# Fitting a nanobody to a Pseudomonas antitoxin

The target was an addiction module antitoxin from Pseudomonas, possibly a single domain of it: MVDTELGLIAGKVDLRHFELLLEGTSIRAPALIEALREHLVDGLTASEAWTKHGVNMSQFSRRLDVIRAEHRRAATLSEFYPKR

The starting binder was a nanobody (VHH): EVQLVESGGGLVQAGGSLRLFCAASGFAFADYNMAWLRQAPGKRREWVALINTRDRTHYADSVKDRFTISRDNAKNTVSLQMNSLKPEDTAIYFCARSDAGEYDLWGQGTQVTVSS

Folding the sequences together gives this model.
């Protein structure tokens, strides 16, 4: 198993993984969600993604950190759910 | 040696078409997202298009519906088909490798000049 201490790697996040992480946050703005998805799942740079969707840089950065925090929380919780 | 080499640039009249190629060597090409960027004289380098490892494509608004990025993992190439060219498309075009949402390898660029 790859080390869970590795962060979310832009462009390499599975779409379903992103959706599950998003569900654990309060992020709801559609443009922000699309920018985050295109960065994490599809691999645009952060600035390409927020510029394309007209999202404020600071808002994008804060919400990216929220998703990263949820990722770390989920990784810790996974210790209590056996894999199939 | 790890490198990217662009080709296919040149002079074209407005409304014309041009196809750029980027040959990659020295790395596992299929594992990386690839992009085209461009830099006009006196301006900052700007993103044009990206193709990820699953062949999903994204374009800057200024080129959407006119340019098409594609990749051939068997030949380690990425290409940019540019249609309906405008004088504002005049720039040096760079191929870039993207890793973890950052560009870490660049070609030397190929000049595209669109005359009115």
């Amino acid at each position: 198993m790859v080390d869970t201490e590795l962060g979310l790697i832009a462009g390499k996040v599975d779409l379903r993984h992103f959706e599950l992480l998003l569900e654990g946050t309060s992020i709801r703005a559609p443009a922000l969600i699309e920018a985050l998805r295109e960065h994490l799942v599809d691999g645009l740079t952060a600035s390409e993604a927020w510029t394309k969707h007209g999202v404020n840089m600071s808002q994008f950065s804060r919400r990216l950190d929220v998703i990263r925090a949820e990722h770390r929380r989920a990784a810790t919780l996974s210790e209590f759910y056996p894999k199939r | 040696e790890v490198q990217l080499v662009e080709s296919g640039g040149g002079l074209v009249q407005a409304g014309g078409s041009l196809r750029l190629f980027c040959a990659a060597s020295g790395f596992a090409f299929a594992d990386y997202n690839m992009a085209w960027l461009r830099q006009a004289p006196g301006k900052r380098r700007e993103w044009v298009a990206l193709i990820n490892t699953r062949d999903r494509t994204h374009y800057a608004d200024s080129v959407k519906d006119r340019f098409t990025i594609s990749r051939d993992n068997a030949k380690n190439t990425v290409s940019l088909q540019m249609n309906s060219l405008k004088p504002e498309d005049t720039a040096i075009y760079f191929c870039a490798r993207s890793d973890a949402g950052e560009y870490d390898l660049w070609g030397q660029g190929t000049q595209v000049t669109v005359s009115s």

The site centred on a short target loop, G43, L44 and T45, flanked by helical residues: E38, H39, V41 and D42 on one side, and A46, E48 and K52 on the other. A second target loop, I9 to K12, completed it. Numbering runs sequentially along each chain, without an antibody scheme.

At the start, the nanobody's framework residue W47 and its CDR2 residues L50 and H58 gathered around target L44. Binder R56 and D99 formed salt bridges with target D42 and K12 respectively, and binder Y103 hydrogen-bonded to target E48.

In each round, a script made substitutions in the best design so far. All structures and changes in binding described here were computed, and none was measured.

## The CDRs around the central target loop

Round 1 combined Y59L+S98W. In CDR2, Y59 had only grazed target K52, and in CDR3, S98 had grazed target G43. The pair was predicted to be severely damaging, and the variant could not be placed reliably on the target. Tryptophan may have been too large for the space beside the target loop, though neither substitution was tested alone.

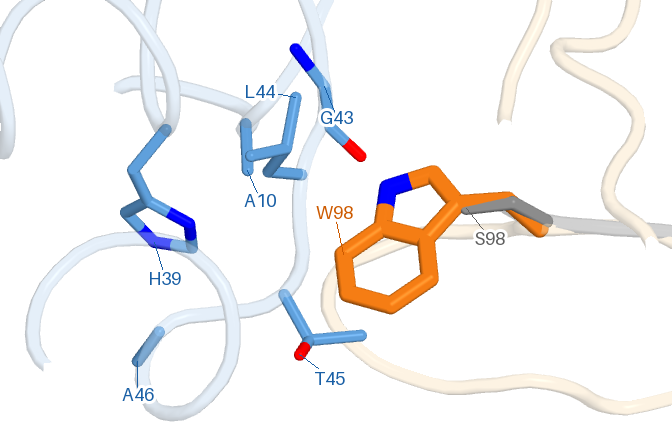
S98W laid onto the earlier design's pose near target H39, G43 and L44, with the old side chain gray, the new one orange and target residues blue. These views use one predicted model apiece and draw its polar contacts as dashes; some don't hold up in repeat predictions, and the text doesn't count them.

Round 2 tried A100Y in CDR3, where alanine had lightly touched target I9 and A10. Predicted affinity fell. No dependable binding geometry emerged, so it is only an inference that this edge of the site lacked room for an aromatic ring.

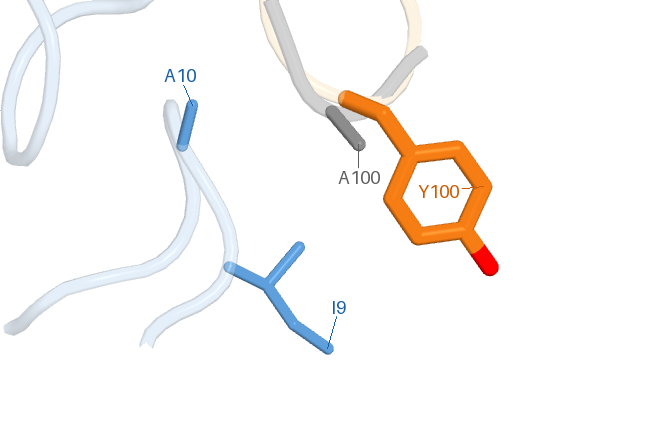
A100Y beside target I9 and A10.

Round 3 made L50V+Y103S. L50 had rested against target L44, while Y103 had lain against target T45 and E48, hydrogen-bonding to the latter. The variant was far inferior by the score, and its placement was uncertain. Both replacements were smaller and probably gave up useful packing, but their shares of the loss could not be separated.

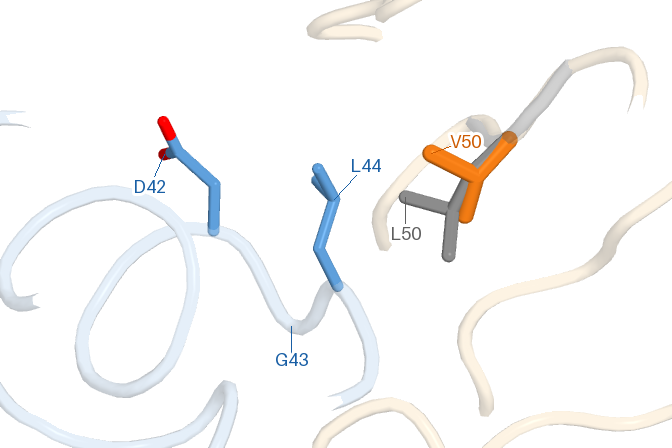
L50V laid onto the earlier design's pose, with target D42, G43 and L44.

Round 4 introduced N33K in CDR1, where asparagine had made faint contact with target G11, D42 and G43. This was predicted to impair binding greatly, and no clear bound arrangement remained. A lysine near an aspartate can look attractive, but here the long, charged side chain may have had no room to settle.

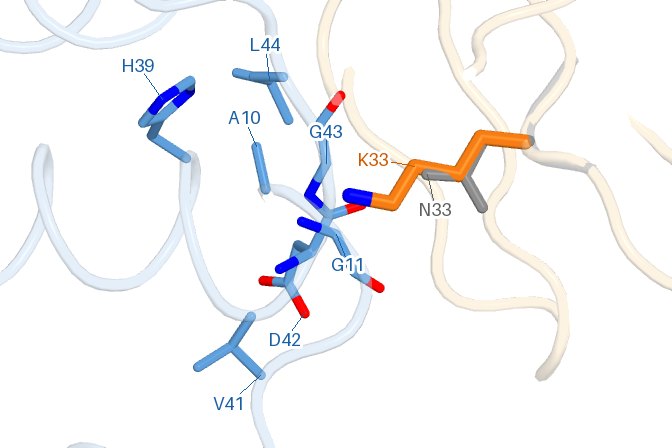
N33K laid onto the earlier design's pose, near target G11, D42 and G43.

## Contacts with target E48 and D42

Round 5 tested Y103F, removing just the hydroxyl from the tyrosine that lay against target T45 and E48. Predicted affinity fell steeply, and the complex could no longer be modelled with confidence. Since phenylalanine keeps the ring, the likeliest cause was loss of the hydrogen bond to target E48, whose carboxylate is a good acceptor for a tyrosine hydroxyl.

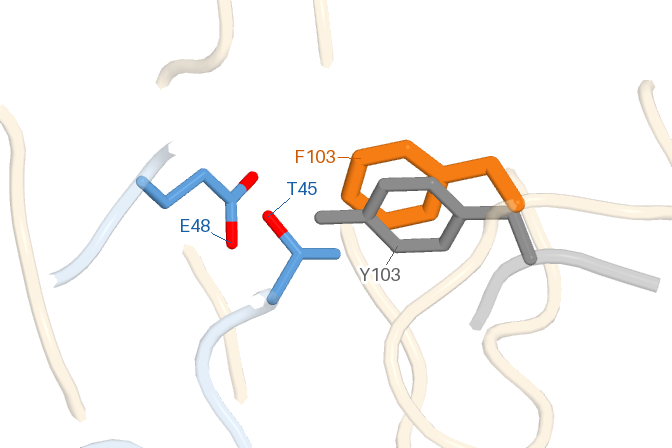
Y103F beside target T45 and E48.

Round 6 applied R56N to the CDR2 arginine that formed a salt bridge with target D42. The substitution was predicted to be tolerated, with no real gain, and was not kept. Asparagine only brushed the aspartate. The salt bridge therefore seemed to contribute little, as often happens when water competes for both charges.

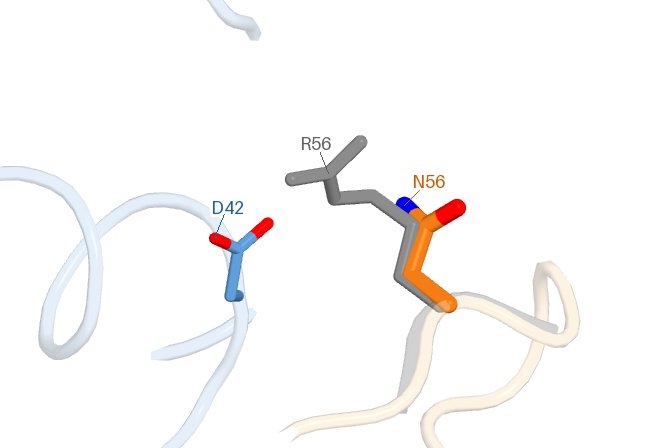
R56N beside target D42.

## The CDR3 loop and its CDR2 neighbours

Round 7 paired S98N+G101R. S98 had skimmed target G43, and G101 had sat lightly against target A10, H39, G43, L44 and T45. Together they were predicted to be highly damaging, leaving no trustworthy model of the complex. Both added bulk close to the target loop, so either could have caused crowding.

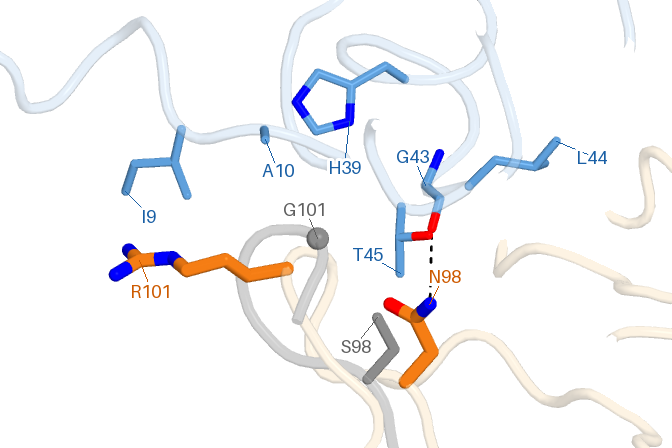
S98N+G101R among target A10, H39, G43, L44 and T45.

Round 8 made H58W+A100W. H58 had nestled against target E38, D42 and L44 and hydrogen-bonded to target D42 and K52, while A100 had just reached target I9 and A10. Predicted affinity dropped sharply, and the new contacts could not be established. Tryptophan cannot both donate and accept hydrogen bonds as histidine does, although size at either position could also explain the result.

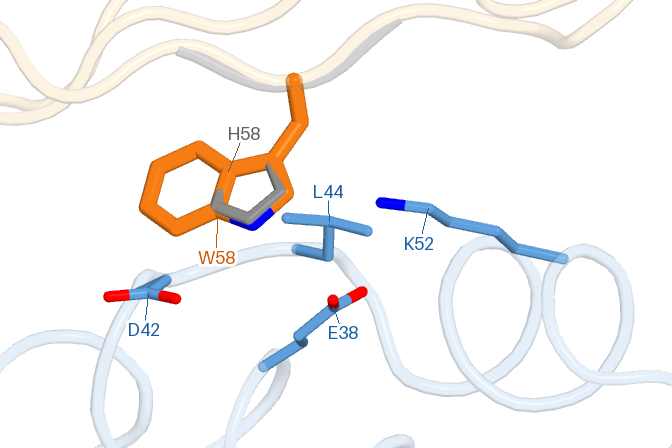
H58W laid onto the earlier design's pose, with target E38, D42, L44 and K52.

Round 9 tried G101P at the glycine lying close to target A10, H39 and the central loop. The variant was inferior by the score and had no well-defined placement. Proline adds atoms and restricts the backbone, and either effect might have distorted CDR3.

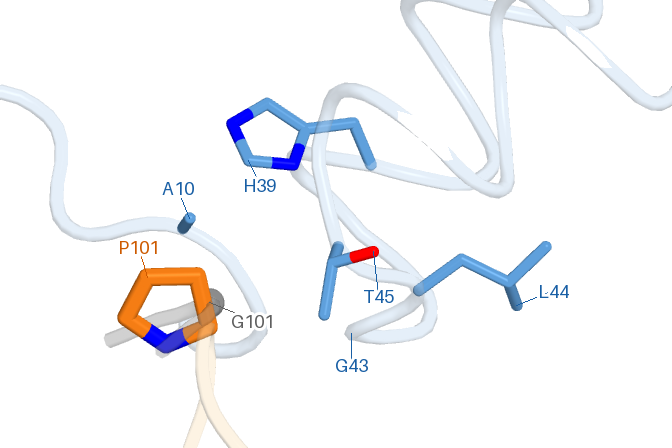
G101P near target A10, H39, G43, L44 and T45.

Round 10 combined H58K+E102Y. The histidine had bridged target D42 and K52, whereas E102 had only a glancing contact with target T45. The pair was predicted to impair binding severely, with no reliable structure to inspect. Lysine might suit the nearby acidic residues, but its side chain could not accept a hydrogen bond from target K52. The new tyrosine may also have contributed.

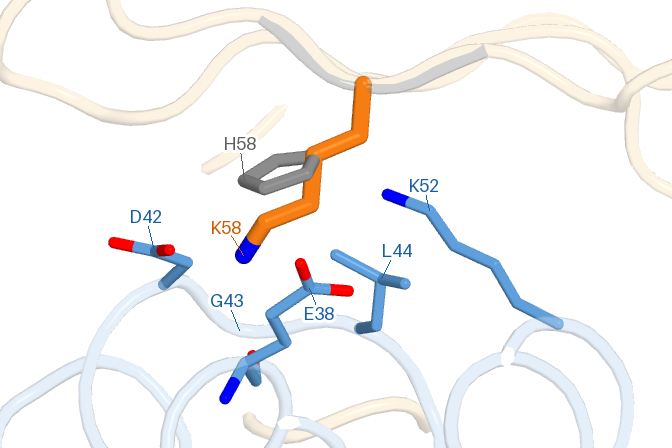
H58K laid onto the earlier design's pose, near target E38, D42, L44 and K52.

Round 11 introduced N52E+Y103I. Binder N52 had lightly contacted target V41 and D42, and Y103 had engaged target T45 and E48. By the score, the result was far inferior, and its binding geometry was unresolved. Isoleucine lacks the tyrosine hydroxyl, and the new glutamate may have repelled target D42; either could have mattered.

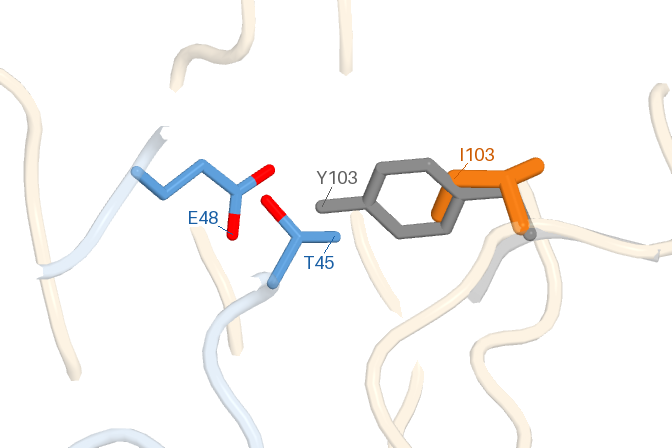
Y103I laid onto the earlier design's pose, with target T45 and E48.

Round 12 tested G101A, adding a methyl group where glycine had skirted target A10, H39 and G43 to T45. Predicted affinity fell. Alanine retained only a faint contact with target T45. Elsewhere, binder N52 gained a hydrogen bond to the backbone of target D42, and binder A100 settled against target A10 and G43. Those gains do not explain a decline, but the shift suggested that even a methyl group displaced CDR3.

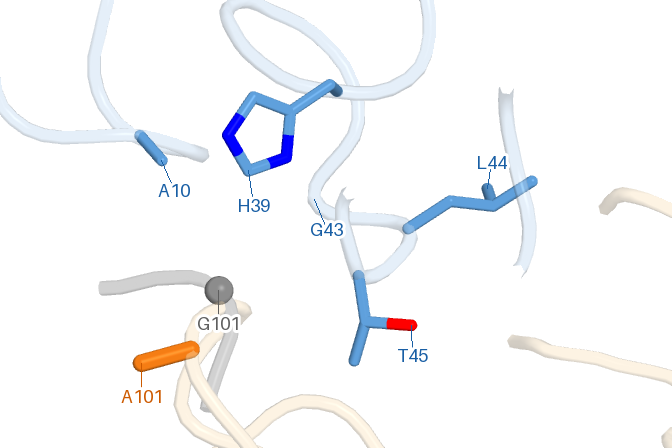
G101A near target A10, H39, G43, L44 and T45.

## CDR3 beside target A10, G43 and T45

Round 13 made S98G+E102K, still on the starting sequence. S98 had been in marginal contact with target G43, and E102 with target T45. The pair was predicted to be advantageous and became the best design so far. G98 had no persistent target contact and K102 merely grazed target T45, so direct contacts offered little explanation. Glycine may have let CDR3 adopt a more comfortable shape.

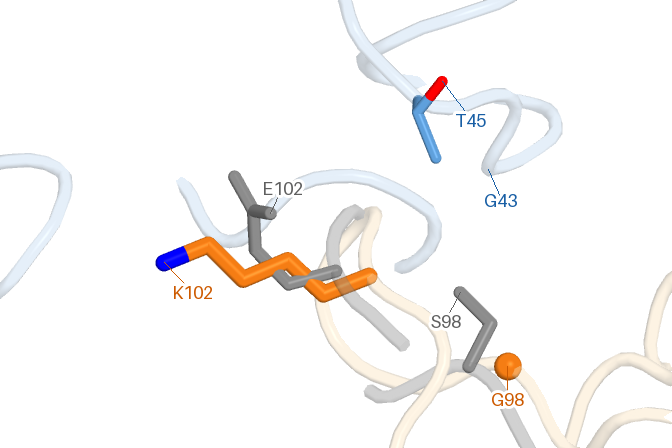
S98G+E102K beside target G43 and T45.

Round 14 added A100S to that design, at the alanine bordering target I9 and A10. Predicted affinity was essentially unchanged, and alanine stayed. Serine kept the same light contacts, while binder R54 gained a salt bridge to target D42 and binder W47 lost its packing against target K52. A small side chain seemed acceptable where tyrosine had been costly.

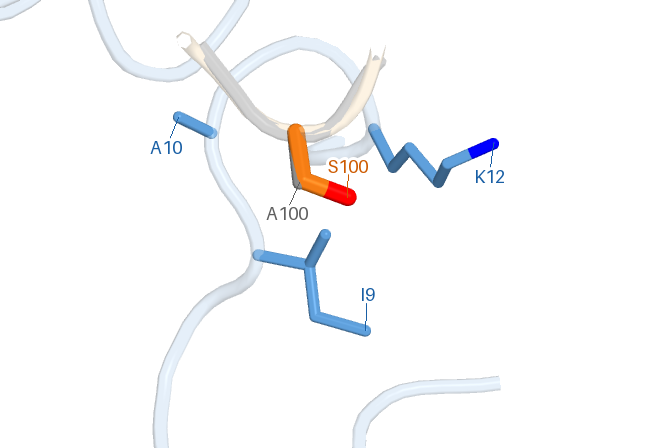
A100S near target I9, A10 and K12.

Round 15 tried K102E, restoring the original residue where lysine had brushed target T45. The reversal was predicted to be tolerated, and the best design so far kept K102. Glutamate made the same faint contact, so charge here appeared unimportant. Because this variant differed from the start only by S98G, that substitution probably supplied the gain in round 13.

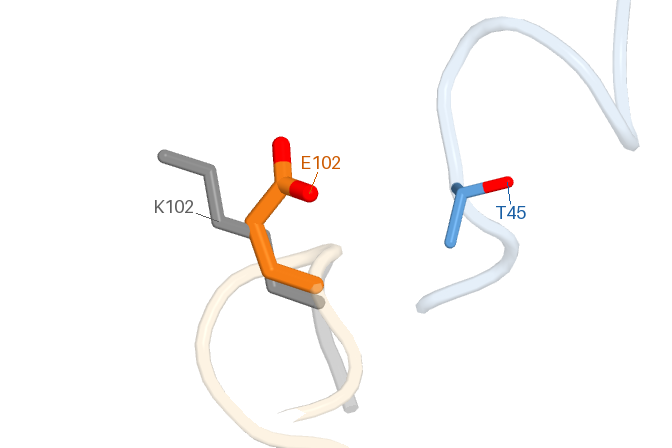
K102E beside target T45.

## The surface around target G43 and L44

Round 16 introduced L50F at the CDR2 leucine that leaned on target L44. It was predicted to improve binding and was carried forward. Phenylalanine kept that contact and extended across target D42 and G43. Glycine leaves its backbone exposed, so the broad, flat ring plausibly covered a patch that leucine had not filled.

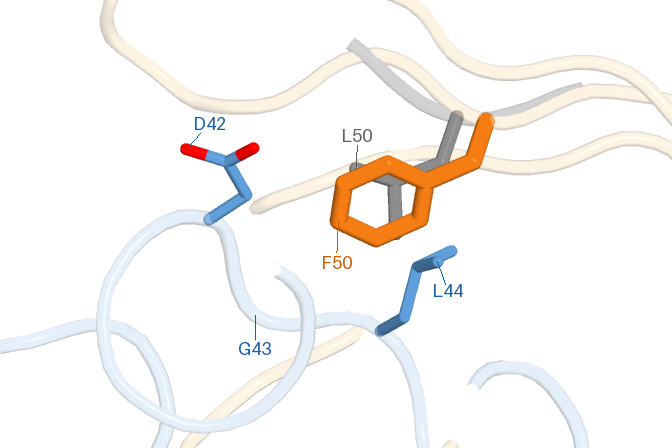
L50F beside target D42, G43 and L44.

Round 17 applied G101P to the design now carrying F50, G98 and K102. Here G101 had loosely contacted target A10, H39 and G43 to A46. Proline was predicted to be severely damaging, and the bound arrangement was again uncertain. The new glycine at binder position 98 apparently did not relieve the need for one at 101.

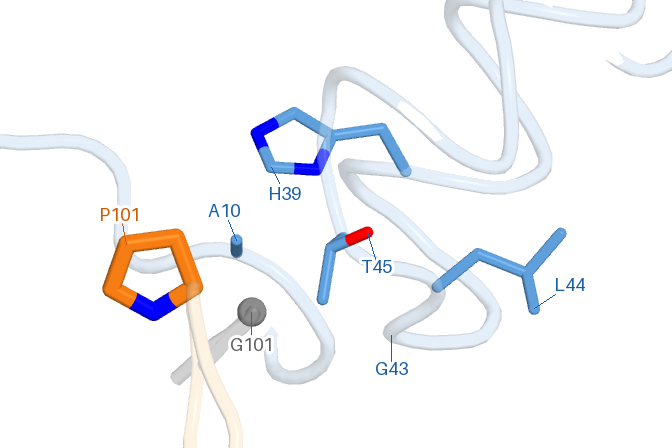
G101P laid onto the earlier design's pose, with target A10, H39, G43, L44 and T45.

## The whole interface

The best design overall carried L50F+S98G+E102K: EVQLVESGGGLVQAGGSLRLFCAASGFAFADYNMAWLRQAPGKRREWVAFINTRDRTHYADSVKDRFTISRDNAKNTVSLQMNSLKPEDTAIYFCARGDAGKYDLWGQGTQVTVSS

It was far superior to the start by the score, although its interface was predicted with only moderate confidence. Alongside the broader packing of F50, binder N52 and R54 hydrogen-bonded to the backbones of target D42 and V41 respectively. Binder R56 now simply rested against target D42.

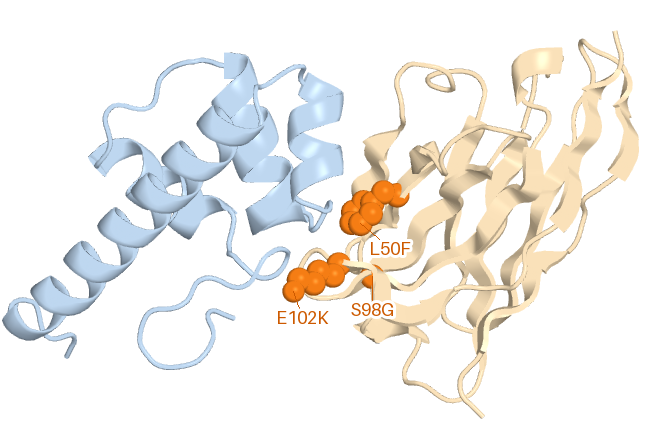
The final complex, with the target pale blue, the binder pale orange and side chains that differ from the start as orange spheres.

The predictions favored a binder that surrounded target L44 with rings: W47, which also reached target E48 and K52, together with F50 and H58. The clearest polar requirement was tyrosine at binder position 103, with its hydrogen bond to target E48. Binder H58 also bonded to target D42 and K52, though it was only ever replaced in pairs. Binder D99 kept its salt bridge to target K12 but, like W47, was never varied.

In CDR3, the predictions favored small residues: glycine at 98 and 101, and alanine or serine at 100. Charge mattered little at binder positions 56 and 102. The things to avoid were lysine at binder position 33, loss of the Y103 hydroxyl, and extra bulk or stiffness where CDR3 passed the target's loops.